# Side-chain changes in a minibinder against RsmD

The target was the 16S rRNA (guanine(966)-N(2))-methyltransferase RsmD from Veillonellaceae.

Target sequence: MRIIGGNAKGTLLSSPEGRNTRPTLGRVRESVFNVLANVGILETKVLDIFAGTGAMGLEALSRGAGEAVFLDKATGAIIRENALRCHAADRSRILKGDVSSSLKALRGQKFDYIFMDPPYRKGYINEVLQEVFDCDLPAEEAIIIAEHSVSEPPDLSLFQGKCQLWKEKKVGAIVVSYLQCR

Starting binder: SEPDLSTPEGKERRLREIVDNYINITRRTLELRVDEGGRERMKEALKEALKLKKELKKMEPEEAARVLMEFSKKHGGIAAGQMKRKLREFLAQ

In silico complex, binder last:
């Protein structure tokens, strides 16, 4: 997969298996960053939870985000390699522990954009969201960008007063929910 | 090189940097294609920010910080949120 826009446009990203050729993944990232361009990316602080290759956080950095923190217990070396390819390593911080421990380690920091693409497991997206709010990670006006399947939506009734659904987009079988934080 | 927030000159420089950052982000966002229902409000916010930037020269730093905080509360969005955060950091010094 390649960075779509910004100063690292066209950079080829390594993947864990080297076989990720699904065009849907590029379309999801393009759809997300079309939305975020209308909101503003410059000098934002970005959190990429379940970062995988780091494509979401690195796209944000390429488009002018100030810094990104990447959480993934399995892919840290790949994210570092991809950050170097994008000339973004100096603005990238990678936490390799399990997501819960990494989120707790981030207490005291505030993020303007929080990306999450949790593994499909019933209710896990809600557990991740709960911990994001328990650690007080969203900055004022922050947007959480949550990728999920149609069958695994976040239960927003659990987060009344914390965020609300602002926008939702379907890209193939993937749903992207944009949660506006207070 | 961080401004020296123990001096009025350093405080004024930091506050100018905060408003300049807001202006630059808002201008850049308006240059990109924007089809959401916020374009006109964003143009209004930019006009007000440019006016405030001129007026900051005439204000004590504490007054300028309060005026910018009220501006950031009046206008929503990511750029306003970034401004609020930077102003809180400034006021905590």
């Amino acid at each position: 997969m390649r960075i779509i826009g910004g100063n690292a446009k066209g950079t080829l990203l390594s993947s864990p298996e080297g076989r990720n050729t699904r065009p849907t993944l590029g379309r999801v990232r393009e759809s997300v960053f079309n939305v975020l361009a209308n909101v503003g990316i410059l000098e934002t602080k970005v959190l990429d939870i379940f970062a995988g290759t780091g494509a979401m956080g690195l796209e944000a950095l390429s488009r002018g985000a100030g810094e990104a923190v990447f959480l993934d217990k399995a892919t840290g070396a790949i994210i570092r390699e991809n950050a170097l390819r994008c000339h973004a390593a100096d603005r990238s911080r990678i936490l390799k522990g399990d997501v819960s421990s990494s989120l707790k380690a981030l207490r005291g920091q505030k993020f303007d954009y929080i990306f999450m693409d949790p593994p499909y497991r019933k209710g896990y997206i809600n557990e991740v969201l709960q911990e994001v709010f328990d650690c007080d990670l969203p900055a004022e006006e922050a947007i959480i960008i949550a990728e999920h399947s149609v069958s695994e939506p976040p239960d927003l009734s659990l987060f009344q007063g914390k965020c609300q659904l602002w926008k939702e987009k379907k890209v193939g079988a993937i749903v992207v929910s944009y949660l506006q934080c207070r | 090189s961080e401004p020296d927030l123990s001096t009025p000159e350093g405080k004024e420089r930091r506050l100018r940097e905060i408003v300049d950052n807001y202006i630059n982000i808002t201008r850049r966002t308006l240059e990109l294609r924007v089809d959401e229902g916020g374009r006109e409000r964003m143009k209004e916010a930019l006009k007000e920010a440019l006016k405030l930037k001129k007026e900051l020269k005439k204000m004590e730093p504490e007054e300028a910080a309060r005026v910018l905080m009220e501006f950031s509360k009046k206008h929503g969005g990511i750029a306003a949120g970034q401004m609020k955060r930077k102003l809180r950091e400034f006021l905590a010094q």

All structures here were modeled, and every effect on binding is a prediction drawn from them, not a measurement.

## Variant 1

Against the starting design, Ile25→His + Leu32→Phe + Asp35→Ser + Gln82→Asp was predicted to give a poorer binder. Originally, Ile25 and Leu32 in binder helix 1 lay against target Leu42 and Ala37. Loop residue Asp35 hydrogen-bonded to target Asn38, and Gln82 in helix 4 to the backbone of target Glu43. The variant could not be placed reliably and was dropped. An acid near Glu43 may have been unfavorable, but no change was tested alone.

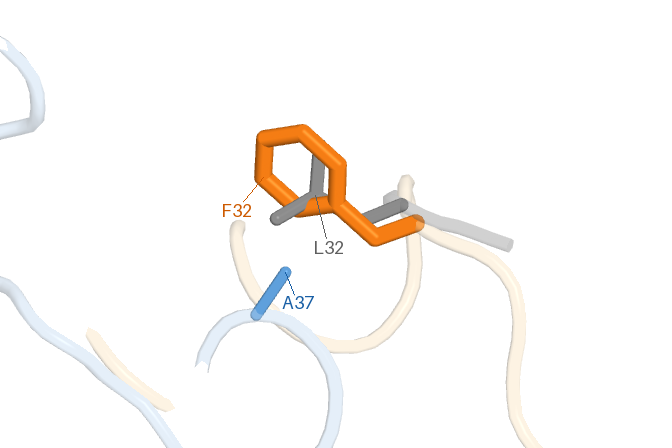
Leu32→Phe near target Ala37, overlaid on the earlier pose, with the old side chain gray, the new one orange and target residues blue. Dashes in these pictures mark polar contacts in a single prediction; the text counts only contacts that most of the models share.

## Variant 2

With Asn24→Ile + Arg28→Lys + Asp35→Tyr + Arg88→Thr engineered in, the target was expected to find the binder a looser partner. Binder Arg28 had rested on target Leu42, which Asn24 only grazed. The changes also removed the aspartate that bonded to target Asn38 and the arginine that formed a salt bridge with target Glu140. Losing these polar groups plausibly hurt, though no dependable pose emerged. The starting design remained the current lead.

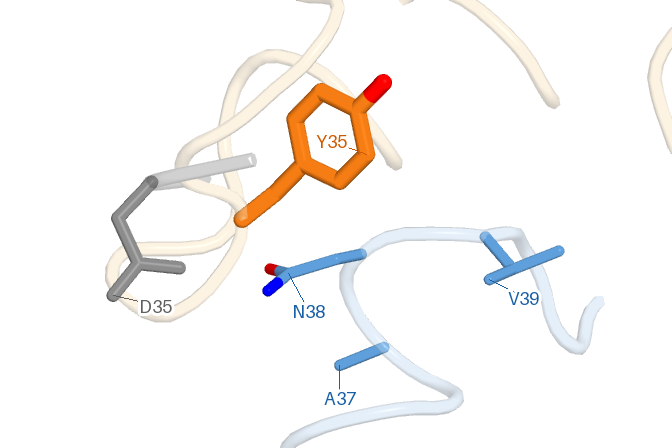
Asp35→Tyr overlaid on the earlier pose, beside target Ala37, Asn38 and Val39.

## Variant 3

The Arg33→Ala variant was predicted to bind far more strongly than the current lead. In the binder loop, Arg33 had only brushed target Asn38. Alanine packed against it, while neighboring Val34 gave up its own packing there. The small methyl group probably let the loop settle where a long, charged side chain had fitted badly. The change was kept.

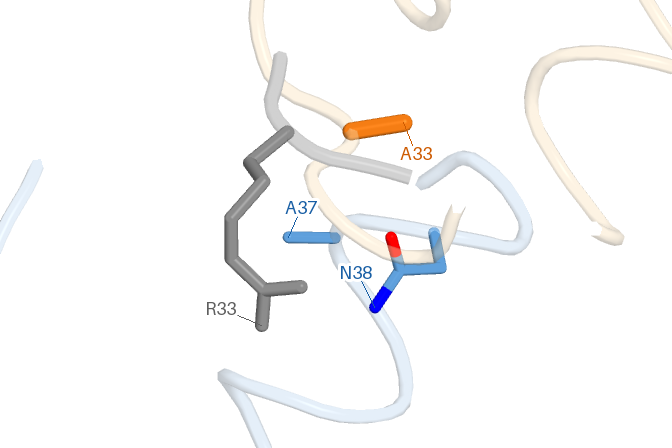
Arg33→Ala beside target Ala37 and Asn38.

## Variant 4

Swapping in Arg28→Leu + Thr29→Tyr + Ile78→Arg + Arg88→Tyr left a much weaker predicted binder. In the current lead, Arg28 and Thr29 met target Leu42 and Gly40, Ile78 sat on target Val39 and Tyr113, and Arg88 paired with target Glu140. The variant had no trustworthy pose and was discarded. Possible causes included a charge on a hydrophobic patch, extra bulk at position 29 and the missing salt bridge.

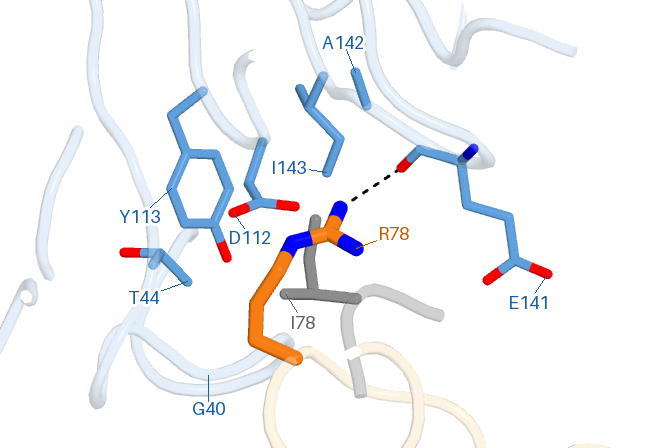
Ile78→Arg with target residues including Asp112, Tyr113 and Ile143.

## Variant 5

Against the current lead, Asp35→Glu was predicted to make a better binder. This loop position kept its backbone hydrogen bond with target Asn38 and now packed against that residue too. Since the charge was unchanged, the closer fit may explain the gain. Glu35 was carried forward.

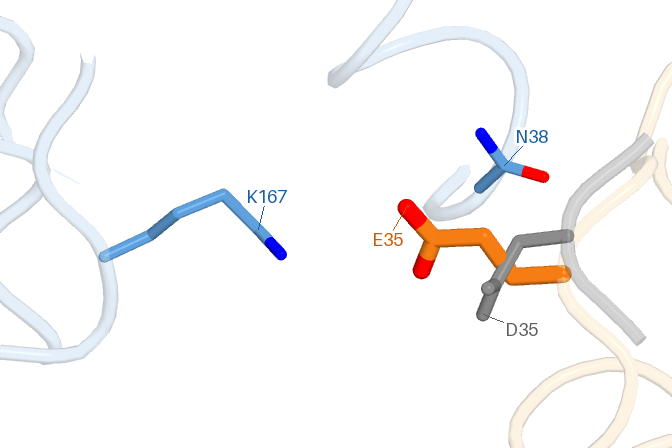
Asp35→Glu with target Asn38 and Lys167.

## Variant 6

With Ile25→Leu + Met42→Thr + Ile78→Phe + Arg85→Asn built in, the binder was expected to be a far looser partner. Binder Ile25 had touched target Leu42 and Glu43, while Met42 in helix 2 hardly reached target Asn38. Ile78 had fitted against target Val39, Asp112 and Tyr113, and Arg85 had formed a salt bridge with that same aspartate. Asparagine cannot supply that charge, and phenylalanine may have been too large, but the new contacts were uncertain. The current lead stayed.

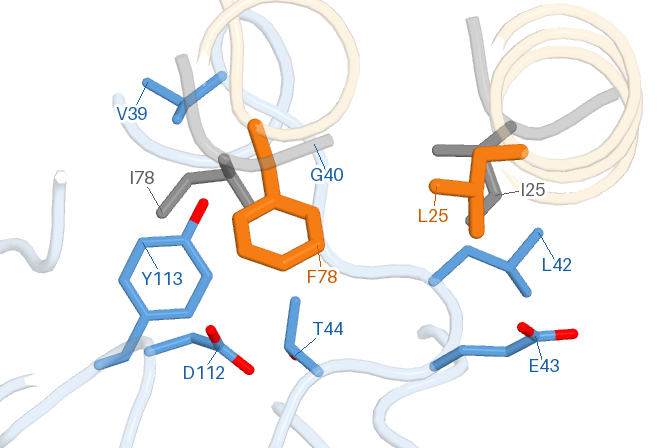
Ile78→Phe and Ile25→Leu with target residues including Val39, Leu42, Glu43 and Tyr113.

## Variant 7

The Leu32→Trp + Gln82→Phe + Lys86→Asn variant was predicted to bind much more weakly than the current lead. Binder Leu32 and Lys86 had made only glancing contact with target Ala37 and Glu43, whereas Gln82 had hydrogen-bonded to the target backbone at Leu42 and Glu43. A phenyl ring cannot make those bonds, which suggests one cause, although no reliable complex was obtained. None of the changes was kept.

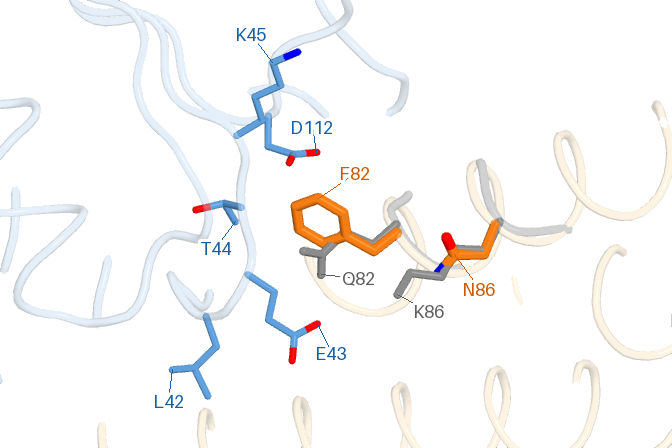
Gln82→Phe and Lys86→Asn overlaid on the earlier pose, near target Leu42, Glu43 and Thr44.

## Variant 8

Swapping in Val34→Thr + Gly38→Ser + Lys84→Met gave a stronger binder in the model. Thr34 preserved the loop's backbone hydrogen bond to target Asn38. In binder helix 2, Ser38 packed against that asparagine, where glycine had made no lasting contact. In helix 4, Met84 gave up lysine's salt bridge to target Glu141 but lay against both Glu140 and Glu141, so that charge pair appeared dispensable. All three changes joined the current lead, with their separate contributions unknown.

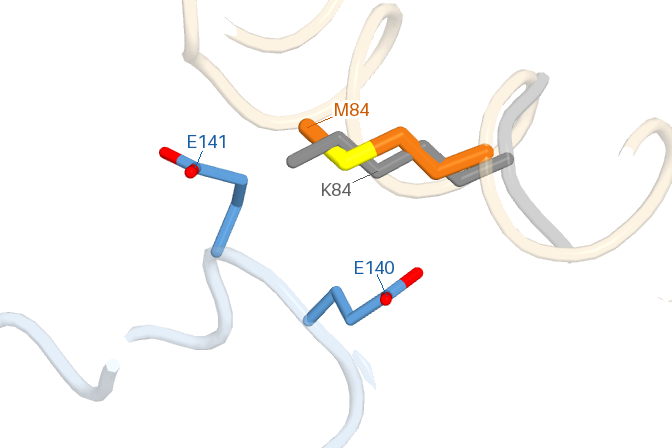
Lys84→Met beside target Glu140 and Glu141.

## Variant 9

Against the current lead, Glu35→Arg + Ser38→Gly + Met42→Phe + Leu50→Arg was predicted to leave a far poorer binder. Arg35 contacted target Asn38 as glutamate had, while binder Phe42 gained packing and Thr34 a hydrogen bond there. However, binder positions 33 and 38 lost their hold on that asparagine, and Thr29 lost target Gly40.

Position 50 had no steady target contact with either side chain, so any harm from arginine may have come through the binder's own fold. The mixed contacts did not clearly explain so large a loss, and the variant was set aside.

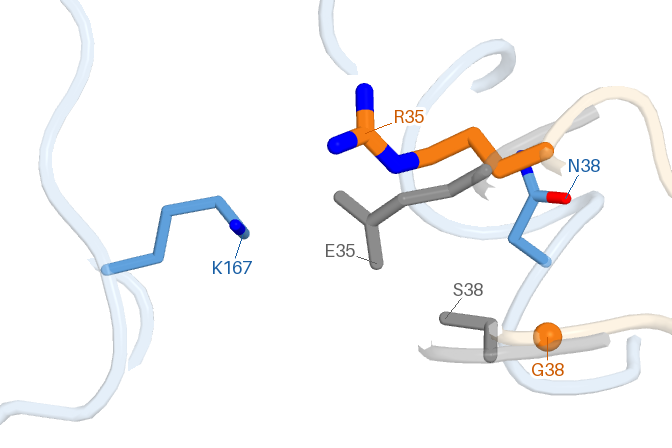
Glu35→Arg and Ser38→Gly with target Asn38 and Lys167.

## Variant 10

With Glu12→Met + Ile78→Val + Ala79→Ile + Gln82→Arg engineered in, the target was expected to find the binder a tighter partner. Val78 stayed on target Val39 and Tyr113 and exchanged Asp112 for Ile143. Ile79 reached target Gly40, which alanine had not. Arg82 lost glutamine's hydrogen bond to the target backbone at Leu42 but kept the one at Glu43. It also packed against target Glu43, Thr44 and Asp112 and formed salt bridges with both acids.

Position 12 stayed out of the interface. Better charge pairing and hydrophobic fit along helix 4 may both have helped, and all four changes were kept.

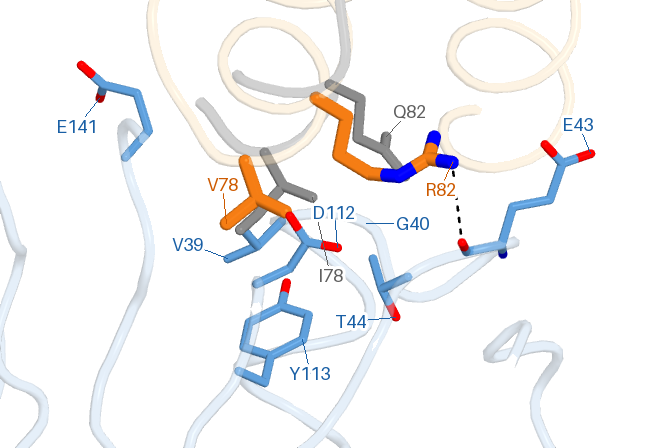
Ile78→Val and Gln82→Arg with target residues including Val39, Glu43, Asp112 and Tyr113.

## Variant 11

The Thr29→Arg + Thr34→Leu + Met84→Asn variant was predicted to bind far more weakly than the current lead. Thr29 had rested on target Gly40, Thr34 had shared a backbone hydrogen bond with target Asn38, and Met84 had leaned on target Glu140. Arginine may have crowded the close approach to Gly40, but without a credible pose the cause stayed open. The changes were dropped.

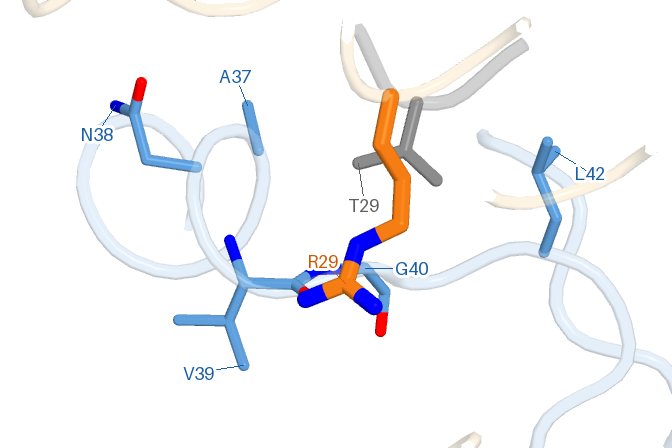
Thr29→Arg overlaid on the earlier pose, near target Asn38, Val39 and Gly40.

## Variant 12

Swapping in Thr29→Phe alone left a much weaker predicted binder. Where threonine had met target Gly40, the ring spread across Asn38, Val39 and Gly40. Binder Thr34 and Ser38 gained hydrogen bonds to target Asn38, but Ala33 lost its packing there. The ring probably disturbed the seating of the loop, at a cost the added contacts could not repay. Thr29 was retained.

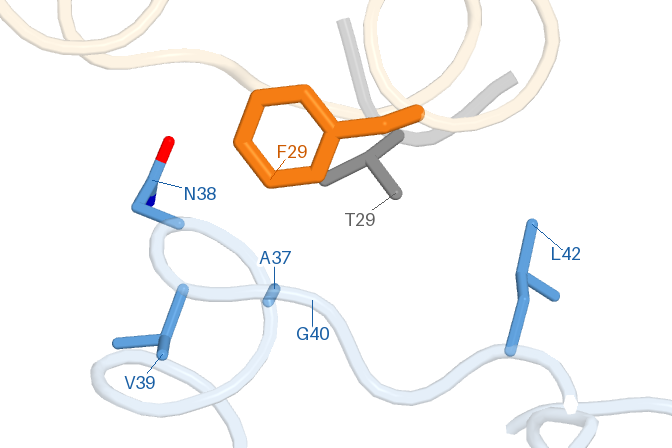
Thr29→Phe with target Ala37, Asn38, Val39, Gly40 and Leu42.

## Variant 13

Against the current lead, Ser38→Gly + Val78→Ala + Ile79→Ala + Arg85→Glu was predicted to make a far poorer binder. The first three changes trimmed side chains that had covered target Asn38, Val39, Gly40, Tyr113 and Ile143. The last reversed the charge of Arg85, which had lain along target Lys110 and paired with Asp112. Lost packing and charge repulsion were both plausible, though the variant's placement was uncertain. It was not adopted.

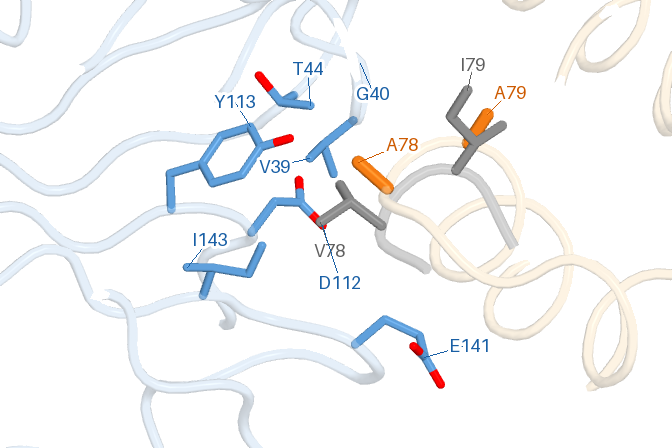
Val78→Ala and Ile79→Ala with target residues including Val39, Gly40, Tyr113 and Ile143.

## Variant 14

With Glu35→Asp built in, the target was expected to find the binder an essentially unchanged partner. Aspartate kept both the backbone hydrogen bond and the packing with target Asn38. It had lacked that packing before variant 5, so the intervening changes may have made glutamate's extra length unnecessary. The current lead kept Glu35.

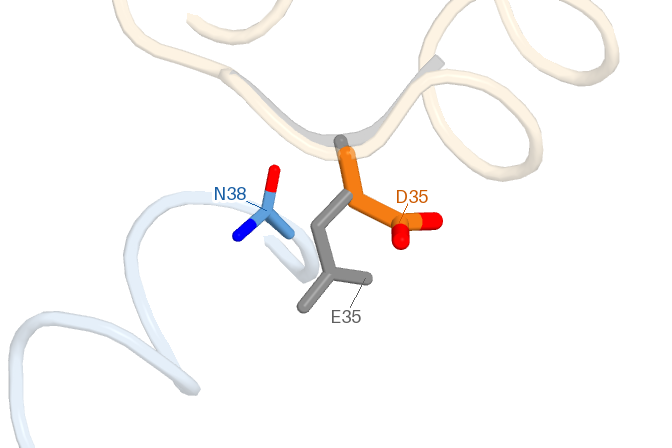
Glu35→Asp beside target Asn38.

## Variant 15

The Ala33→Gln + Glu35→Leu + Gly81→Lys variant was predicted to bind much more weakly than the current lead. Ala33 and Glu35 had both nestled against target Asn38, while Gly81 in helix 4 had skimmed target Glu140 and Glu141. Larger residues at 33 and 81 may have lacked room, despite lysine's complementary charge. No convincing pose was available to check this, and the variant was dropped.

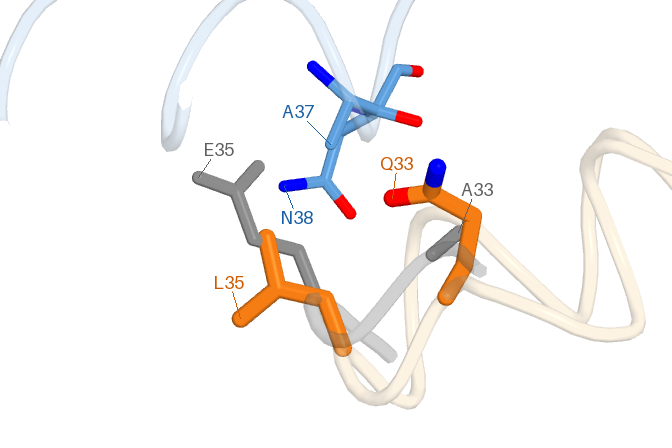
Glu35→Leu and Ala33→Gln overlaid on the earlier pose, beside target Ala37 and Asn38.

## Final design and what the target favors

Variant 10 was the best design, with far better predicted binding than the start. It carried Glu12→Met + Arg33→Ala + Val34→Thr + Asp35→Glu + Gly38→Ser + Ile78→Val + Ala79→Ile + Gln82→Arg + Lys84→Met.

Final sequence: SEPDLSTPEGKMRRLREIVDNYINITRRTLELATEEGSRERMKEALKEALKLKKELKKMEPEEAARVLMEFSKKHGGVIAGRMMRKLREFLAQ

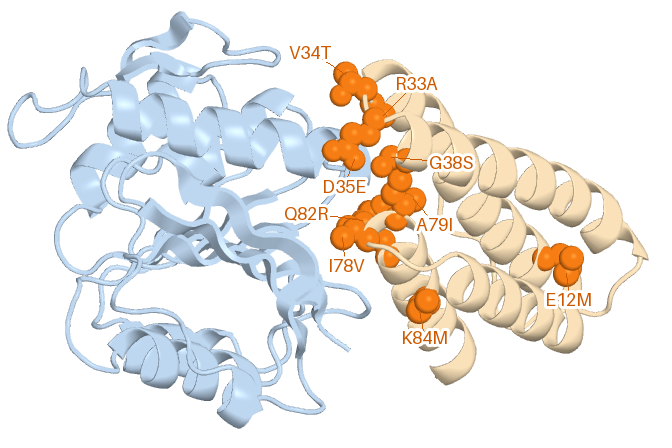
The final complex, with the target pale blue, the binder pale orange and side chains that differ from the start as orange spheres.

The predictions favored a close fit around target Asn38, made by a small Ala33, an acid of either length at 35, Ser38, and backbone hydrogen bonds at 34 and 35. In helix 1, they favored compact Thr29 against target Gly40, with Ile25 and Arg28 on target Leu42 and Asn21 hydrogen-bonded to target Glu43.

In helix 4, the preferred design put medium-sized aliphatic residues at 78 and 79, over target Val39, Gly40, Tyr113 and Ile143. Arginines at 82, 85 and 88 paired with target Glu43, Asp112 and Glu140, while uncharged methionine served at 84.

The clearest things to avoid, each isolated by a single change, were phenylalanine at 29 and arginine at 33. With less certainty, the combined changes argued against bulky, charged or very small residues at 78, an acid or aromatic ring at 82, and loss of the positive charge at 85 or 88.